Improving a minibinder against a glutamine amidotransferase

The target is a type 1 glutamine amidotransferase from Hyphomicrobium.

Target sequence: MAPFHAARMLSPSSDIISRTERGIIVSVNRRELNILAVMPGGMQGIEETGCIGEVVEKRGAKLHWVYKSRDDLLPKSHDAFDGLIVFGGEIGVHEEKFADYFRELTGLVRSFHAAGKPILGSCLGSQTIAHAFGGQARPQGFFEFGFSDLDLEPAAENDPLLAGTPATISLFEMHYDTMTLPKDAVRLMRGREVENQAFRVGQKTYAFQCHFEATKDIVEFWVARGLRGGGSGFTDAELDAMMAKVASEFDKLGSGQRAFGEKVVNRWMDLFKDRT

Starting binder sequence: SEEDLRSIRFRRMPAPALAQFFRRLGHDDSEDGRRLRRFIRHYLRMVAPGATLADLGNPDSPAFQRLRAFLIRALENHPDSPAMRALFRLAFR

Structure prediction before any mutation:
């Protein structure tokens, strides 16, 4: 008989409990953080999350993946989890054919927020968070692809996540949609072409339109999945040129983005310290 | 379909007429003009770094030729996008 999985090598049983969510048994360590990771477009789990997934795991938290691409069901409640991350994807919050999915996902976002649990959104995830609290996701009228200079708002100067960040920082963007901010949101970063780039709702819900988690390899994967093969309006030659430019930008700007992302995600993880 | 007809009409525009359209677009302060200029600037940033809207006034420039081909494809693939609606309204009003 094959040995049981590595869970038998975990700490004493008093620190491990089982939770059921939509018929799925989730074994959690009571001292270990359990973070729900929603992938509206993602397929690769940790491999597709760059510094976000890497830092979360280095901080000792467990990521629980829910993939739209596999038709995974969203949990009905936040009860089994300590926090929520919503990643990007090639679908739009405003698209009628995904309305049921985003109604359920925004409901879940609101439930985590009401429970005081930290939330982080990236790209589509940021638009989802805006929508959950009364903002609107909408087509912006062009494709933003590559590193863009983003400016910190005055509110970011003393923000727990962004304090000490330079007034302008270049971060990677890949999106067709933008959002309006909820009434109670605090804008933290402004773009020069796309105004709403980062915001906070309450104390623990953070949203970034940019992809500060992205690496050159992740972007290559996203271009192959989302833009190659027709339908995007770009030829392969154009996509090759776009990728060559972005590769050069990563060579110049990627380490600064990585340092920013590690700082932000570590500080986001610090928000969990007050849940005892 | 009506969307296919938009692409066909745009494809049939002579290059000098399209170059003149781009020159006028540089000074078009309408909402459609601003929207379309932003769309084009982002395109040029992605695939033709260093090219400007001014280069589009020359039908022999590589930027003009690339943008024309791209706009034909964009009208075929995304005819109802805000930028493509603006393009059609401005070019064929």
């Amino acid at each position: 008989m094959a040995p049981f999985h590595a869970a038998r090598m975990l700490s004493p049983s008093s620190d491990i409990i089982s939770r059921t969510e939509r018929g799925i048994i989730v074994s959690v360590n009571r001292r270990e953080l359990n973070i729900l990771a929603v992938m509206p477009g993602g397929m690769q789990g940790i491999e597709e999350t760059g510094c976000i997934g890497e830092v979360v795991e280095k901080r000792g938290a467990k990521l629980h993946w829910v993939y739209k691409s596999r038709d995974d069901l969203l949990p009905k409640s936040h009860d089994a989890f300590d926090g929520l991350i919503v990643f990007g994807g090639e679908i739009g919050v405003h698209e009628e054919k995904f309305a049921d999915y985003f109604r359920e996902l925004t409901g879940l976002v609101r439930s985590f927020h009401a429970a005081g649990k930290p939330i982080l959104g990236s790209c589509l995830g940021s638009q989802t968070i805006a929508h959950a609290f009364g903002g609107q996701a909408r087509p912006q009228g062009f494709f933003e692809f590559g590193f863009s200079d983003l400016d910190l708002e005055p509110a970011a100067e003393n923000d727990p996540l962004l304090a000490g960040t330079p007034a302008t920082i270049s971060l990677f963007e890949m999106h067709y949609d933008t959002m309006t901010l909820p009434k109670d949101a605090v804008r933290l970063m402004r773009g020069r072409e796309v105004e709403n780039q980062a915001f906070r709702v309450g104390q623990k819900t953070y949203a970034f339109q940019c992809h500060f988690e992205a690496t050159k390899d992740i972007v290559e994967f996203w271009v192959a999945r989302g833009l190659r093969g027709g339908g995007s309006g770009f030829t392969d030659a154009e996509l090759d040129a776009m990728m060559a430019k972005v590769a050069s930008e990563f060579d110049k700007l990627g380490s600064g983005q990585r340092a920013f992302g590690e700082k932000v995600v570590n500080r986001w993880m610090d928000l969990f310290k007050d849940r005892t | 379909s009506e969307e296919d007809l938009r692409s066909i009409r745009f494809r049939r525009m002579p290059a000098p007429a399209l170059a003149q359209f781009f020159r006028r677009l540089g000074h078009d302060d309408s909402e459609d003009g601003r929207r379309l200029r932003r769309f084009i600037r982002h395109y040029l940033r992605m695939v033709a770094p260093g090219a400007t809207l001014a280069d589009l006034g020359n039908p022999d420039s590589p930027a003009f030729q690339r943008l024309r081909a791209f706009l034909i494809r964009a009208l075929e693939n995304h005819p109802d996008s805000p930028a493509m609606r603006a393009l059609f309204r401005l070019a064929f009003r």

All structures and binding changes here are computed from modelled interfaces, not measured.

The first candidate carries Arg41Lys, His42Asn, Phe70Asp and Asn77Met, and computed binding drops sharply. In the parent, the binder's Arg41 forms a salt bridge with the target's Glu193, His42 lies against the target's Phe142 and Glu193, and Phe70 covers its Gly233 and Phe234. The candidate cannot be placed reliably. Putting a charged aspartate against an aromatic ring is one plausible cause.

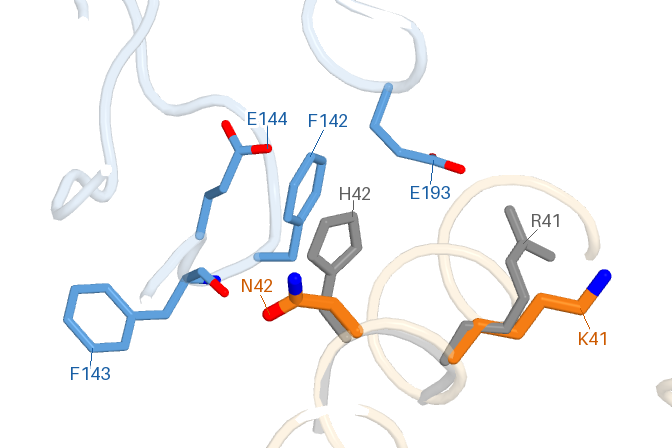
His42Asn and Arg41Lys overlaid on the parent's pose near target Phe142 and Glu193, with old side chains gray, new ones orange and target residues blue. Throughout, dashed lines are the polar contacts of just the one model drawn; the text goes by what most predictions agree on, which may be fewer bonds.

Arg38Lys, Phe39Leu, Arg41His and Met46Leu are predicted to weaken binding greatly, leaving the pose uncertain. All lie in binder helix 3, where Arg38 and Phe39 rest on the target's Phe142 and Met46 reaches its Phe143, Phe145, Phe234 and Met242. Histidine is also a poor substitute in the Glu193 salt bridge, being short and mostly neutral.

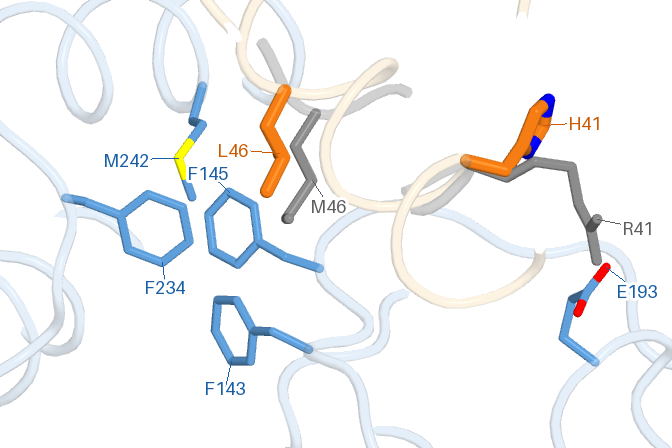
Met46Leu and Arg41His overlaid on the parent's pose near target Phe143, Phe145, Glu193, Phe234 and Met242.

With Met46Ala, Leu53Phe, Ala74Met and Asn77Leu, computed binding goes up, making this the new parent. Ala46 keeps only the target's Met242, but binder Tyr43 and Val47 now meet the target's Phe234, and Arg38 pairs with its Glu193. A smaller residue may let the helix settle differently, though credit cannot be divided. Binder Met74 and Leu77 only brush the target's loop around Gly233, and Phe53 makes no lasting contact.

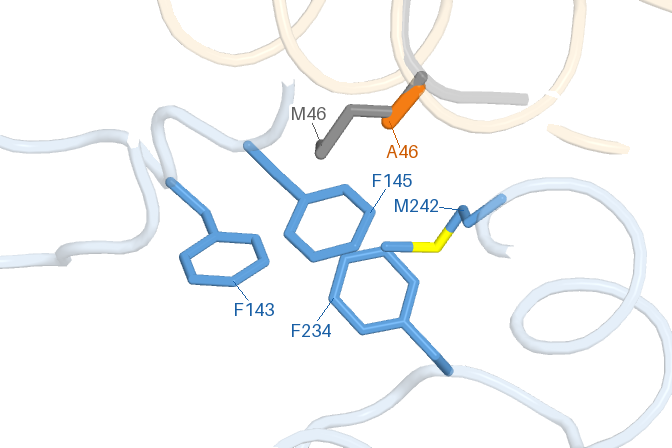
Met46Ala with target Phe143, Phe145, Phe234 and Met242.

Next come Phe39Tyr, Arg45Tyr, Ala46Pro and Val47Gly. Computed binding falls steeply, and no dependable pose emerges. Proline and glycine both tend to destabilize helices, and here they replace binder residues that touch the target's Met242. Glycine also removes Val47's contacts with the target's Phe234 and Glu238.

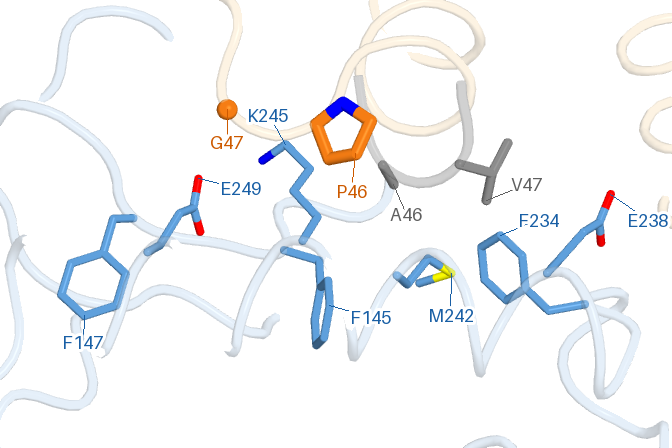
Val47Gly and Ala46Pro overlaid on the parent's pose near target Phe234, Glu238 and Met242.

Arg35Leu with His42Ala is predicted to strengthen binding, and both are kept. Leu35 reaches the target's Gly141, where arginine had no stable contact. Ala42 stays on the target's Phe142 but gives up its Glu144 and Glu193. Binder Arg38 and Arg41 lose their salt bridges to Glu193, so nonpolar fit may matter more here than those charge pairs.

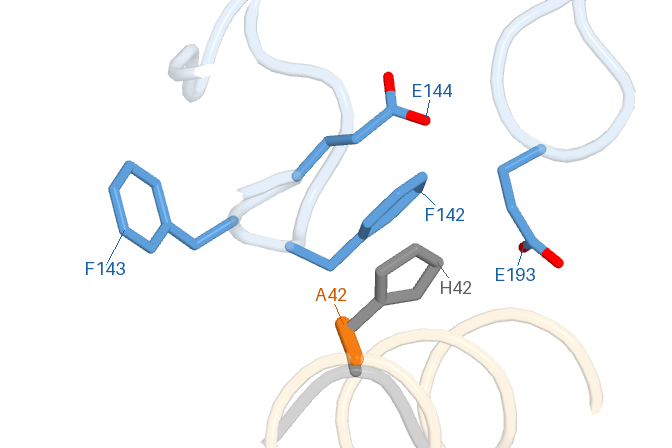
His42Ala with target Phe142, Glu144 and Glu193.

Phe39Leu and Arg73His send computed binding far down, with no trustworthy placement. The parent's Arg73, in helix 5, hydrogen-bonds to the backbone of the target's Gly233, lies against its Thr235 and forms a salt bridge with its Glu238. Histidine probably lacks the reach and charge for this, while Leu39 removes a ring beside the target's Phe142.

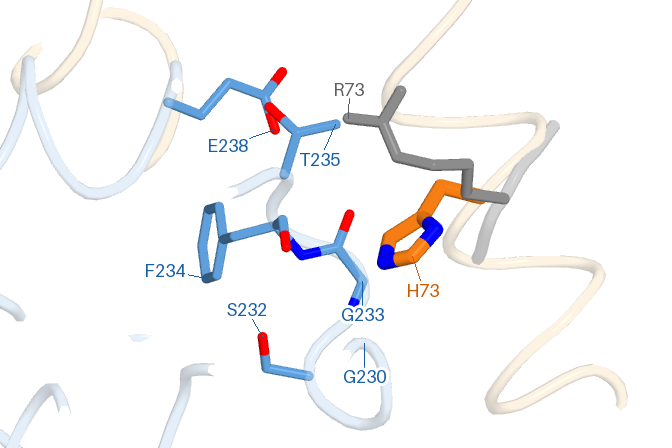
Arg73His overlaid on the parent's pose near target Gly233, Thr235 and Glu238.

For Arg66Lys with Arg73Leu, the prediction is much weaker binding and an unresolved pose. Binder Arg66 only grazes the target's Glu238, and lysine keeps its charge. Leu73 is the likelier cause, since it can form neither the hydrogen bond nor the salt bridge.

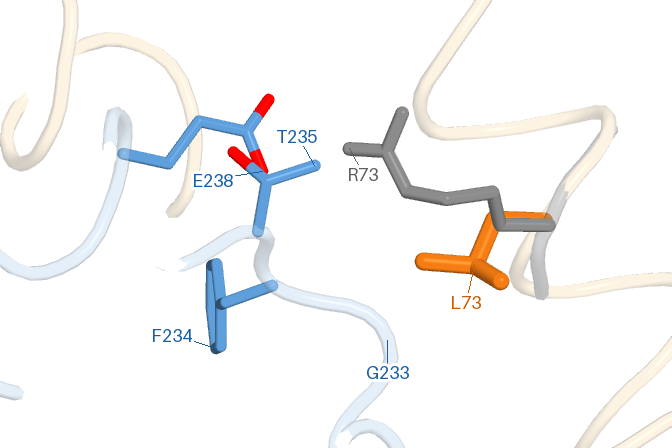
Arg73Leu overlaid on the parent's pose near target Gly233, Thr235 and Glu238.

Pairing Arg66Lys with Leu77Val also lowers computed binding sharply and leaves the placement in doubt. The parent's Leu77 just skims the target's Gly230, Gly231 and Gly233. Valine suits helices less well than leucine, but such light contacts do not explain the loss.

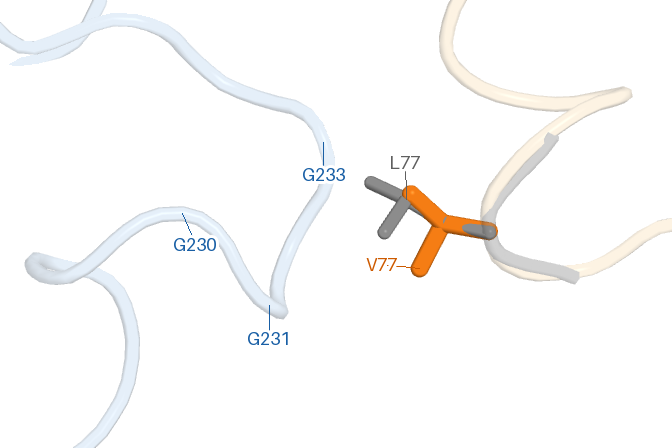
Leu77Val overlaid on the parent's pose near target Gly230, Gly231 and Gly233.

Phe39Leu and Arg45Leu are predicted to weaken binding considerably. Leu39 still touches the target's Phe142, and Leu45, like the arginine, only brushes its Lys245. Binder Val47, however, loses the target's Phe234. The small change at the mutated sites and this more distant loss suggest a shift in how the helix sits.

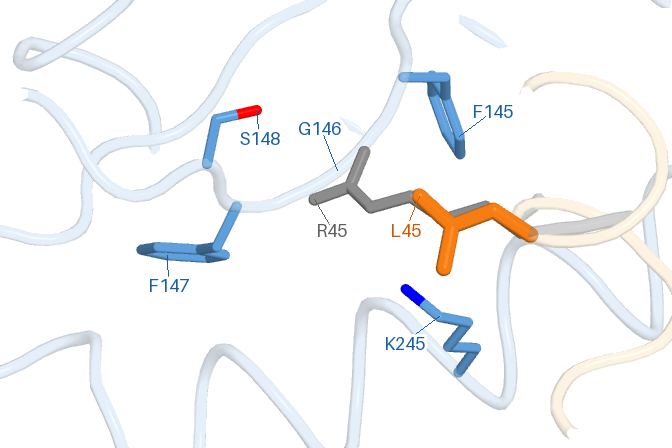
Arg45Leu with target Phe147 and Lys245.

Arg73Leu alone makes computed binding plunge, and the model finds no convincing pose. This isolates the binder's Arg73 as important, probably because its long, charged side chain ties the target's Gly233 backbone and Glu238 together. It could account for the earlier result with Arg66Lys and Arg73Leu.

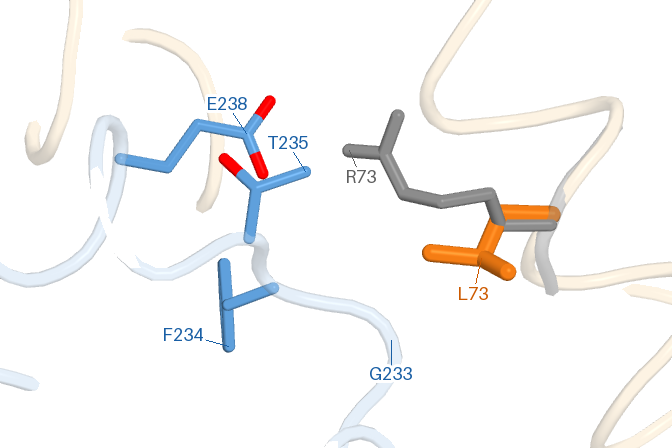
Arg73Leu overlaid on the parent's pose near target Gly233, Phe234, Thr235 and Glu238.

With Ala46Tyr and Ala83Asn, computed binding goes down a long way. Yet Tyr46 spreads across the target from Phe145 to Lys245, hydrogen-bonding to the Phe145 backbone and to Glu249, and Asn83 bonds to the backbone of the target's Gly141. Binder Pro82 gains the target's Pro139, while Pro49 loses its Lys245. The bulky tyrosine may displace the helix, but the contacts give no clear explanation: more of them need not mean a better design.

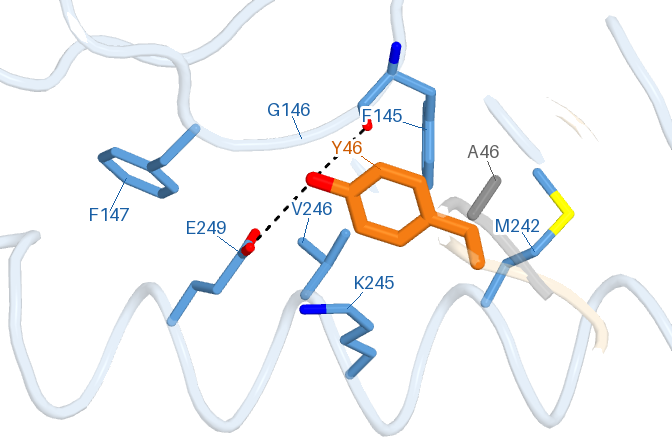
Ala46Tyr with target Phe145, Met242, Lys245 and Glu249.

Ser81Asn is predicted to strengthen binding and joins the parent. In this binder loop, serine had no lasting target contact. Asparagine reaches farther, resting on the target's Gly141 and hydrogen-bonding to its backbone, which glycine leaves accessible. Binder Pro82 also gains the target's Pro139, while Leu35 leaves Gly141. The gain belongs to this one mutation, probably through the new bond.

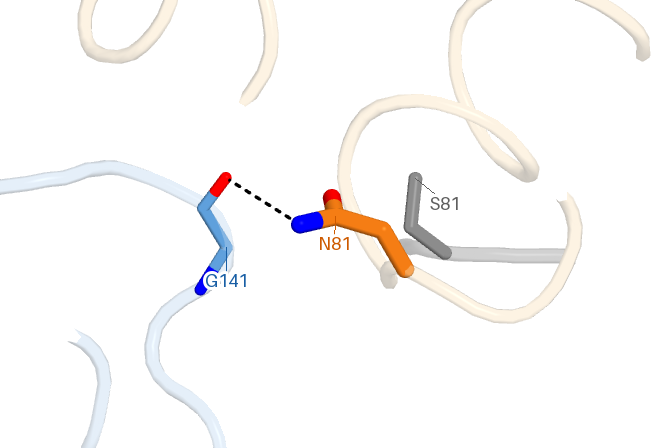
Ser81Asn with target Gly141.

Arg38Lys, Phe39Val, Val47Leu and Ala83Arg bring a large fall in computed binding, without a reliable pose. The parent's Arg38 bonds to the backbone of the target's Glu193 and, with Phe39, contacts its Phe142. Val47 fits against the target's Phe234, Glu238 and Met242, and Ala83 against its Gly141. Shrinking the first pair may loosen the fit, and enlarging the second may crowd it.

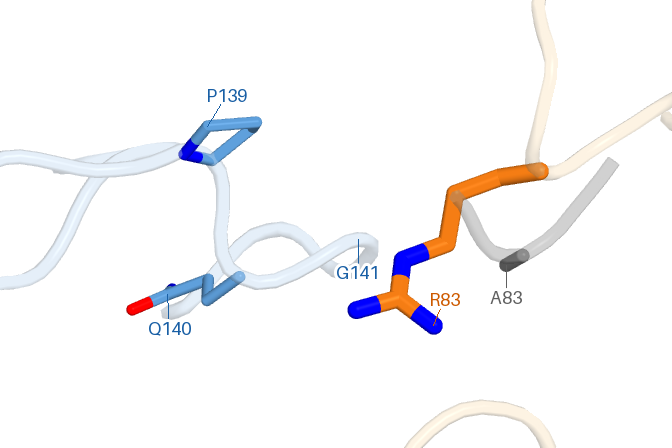
Ala83Arg overlaid on the parent's pose near target Pro139, Gln140 and Gly141.

Arg6Glu and Phe88Leu leave computed binding essentially unchanged, so the parent stays. Neither position, in binder helices 1 and 6, holds a target contact before or after, which probably explains why even a charge reversal is tolerated.

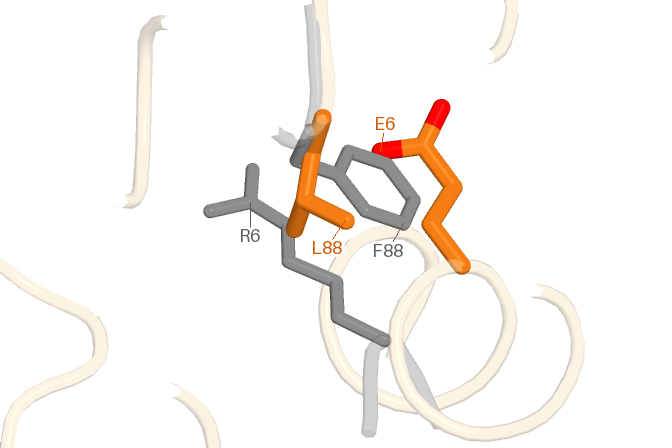
Arg6Glu and Phe88Leu, with no target residue near enough to draw.

Computed binding goes down with Val47Gly and Phe70Leu. Gly47 only skirts the target's Ala241 and Met242, and Leu70 keeps the target's Phe234 but loses its Gly233. Binder Tyr43 also stops resting against Phe234 and Glu238. New contacts from binder Arg45 to the target's Glu193 and from His78 to its Ser232 backbone apparently cannot make up for the thinner hydrophobic cluster.

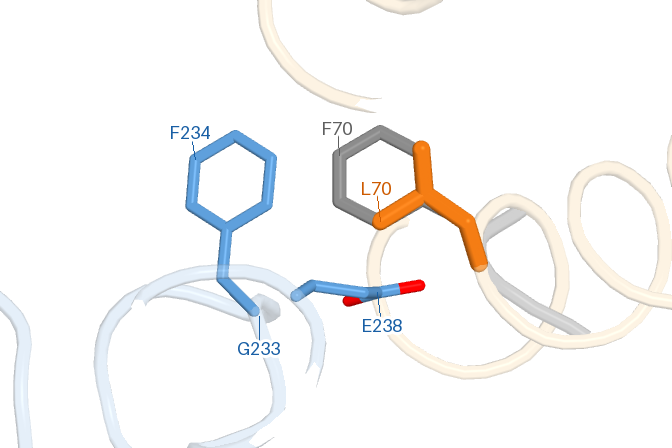
Phe70Leu with target Gly233, Phe234 and Glu238.

Tyr43Val with Met74Ala is predicted to weaken binding severely, and the pose becomes unclear. The parent's Tyr43 lies against the target's Phe234 and hydrogen-bonds to its Glu238. Valine has neither ring nor hydroxyl, making it the stronger suspect, as binder Met74 has only glancing contact with the target's Ser232 and Gly233.

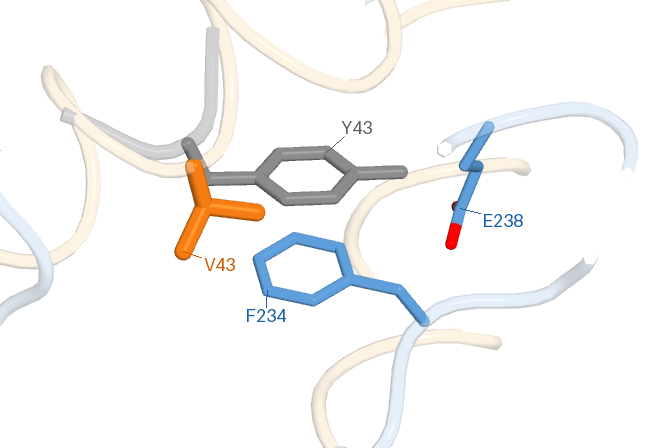
Tyr43Val overlaid on the parent's pose near target Phe234 and Glu238.

His27Ala and Leu71Met raise computed binding and are carried forward. These positions, in binder helices 2 and 5, make no sustained target contact in either form, but binder Arg41 regains its salt bridge with the target's Glu193. The effect may be indirect, through the binder's own packing.

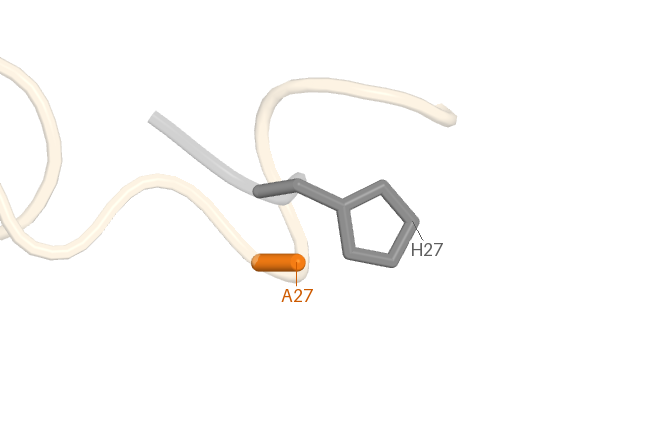
His27Ala, with no target residue near enough to draw.

This last candidate is the best overall, with a confidently modelled interface and predicted binding far stronger than at the start. It carries His27Ala, Arg35Leu, His42Ala, Met46Ala, Leu53Phe, Leu71Met, Ala74Met, Asn77Leu and Ser81Asn.

Final binder sequence: SEEDLRSIRFRRMPAPALAQFFRRLGADDSEDGRLLRRFIRAYLRAVAPGATFADLGNPDSPAFQRLRAFMIRMLELHPDNPAMRALFRLAFR

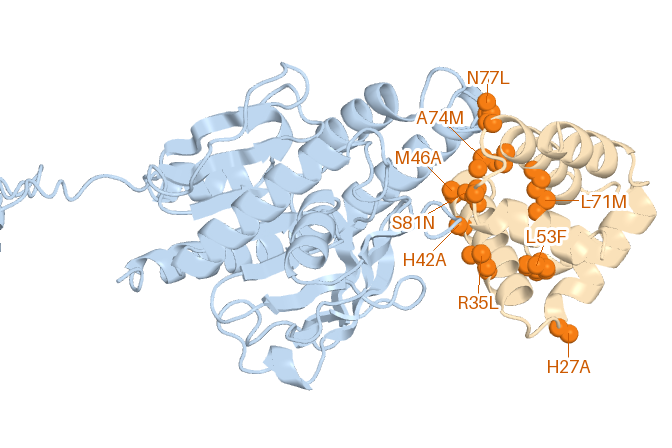
The final complex, with the target pale blue, the binder pale orange and side chains that differ from the start as orange spheres.

The predictions favor nonpolar cover for two target patches. At the target's Phe142, the binder uses Phe39, Ala42 and the stalk of Arg38. Every candidate replacing Phe39 fares badly, though none changes it alone. Around the target's Phe234 and Met242, the favored set is aromatic Tyr43 and Phe70, compact Val47 and small Ala46.

Polar groups are favored at the edges of these patches. The clearest evidence supports binder Arg73, linking the target's Glu238 and Gly233 backbone, and Asn81, bonding to the target's Gly141 backbone. Binder Tyr43 adds a hydrogen bond to Glu238, His78 bonds to the target's Gly231 backbone, and Arg38 and Arg41 pair with its Glu193, although those salt bridges come and go among improved designs.

The predictions argue against replacing the binder's Arg73. Less certainly, since these mutations come in groups, they disfavor losing the rings at binder positions 39, 43 and 70, adding bulk at 46 or 83, and putting proline or glycine into helix 3.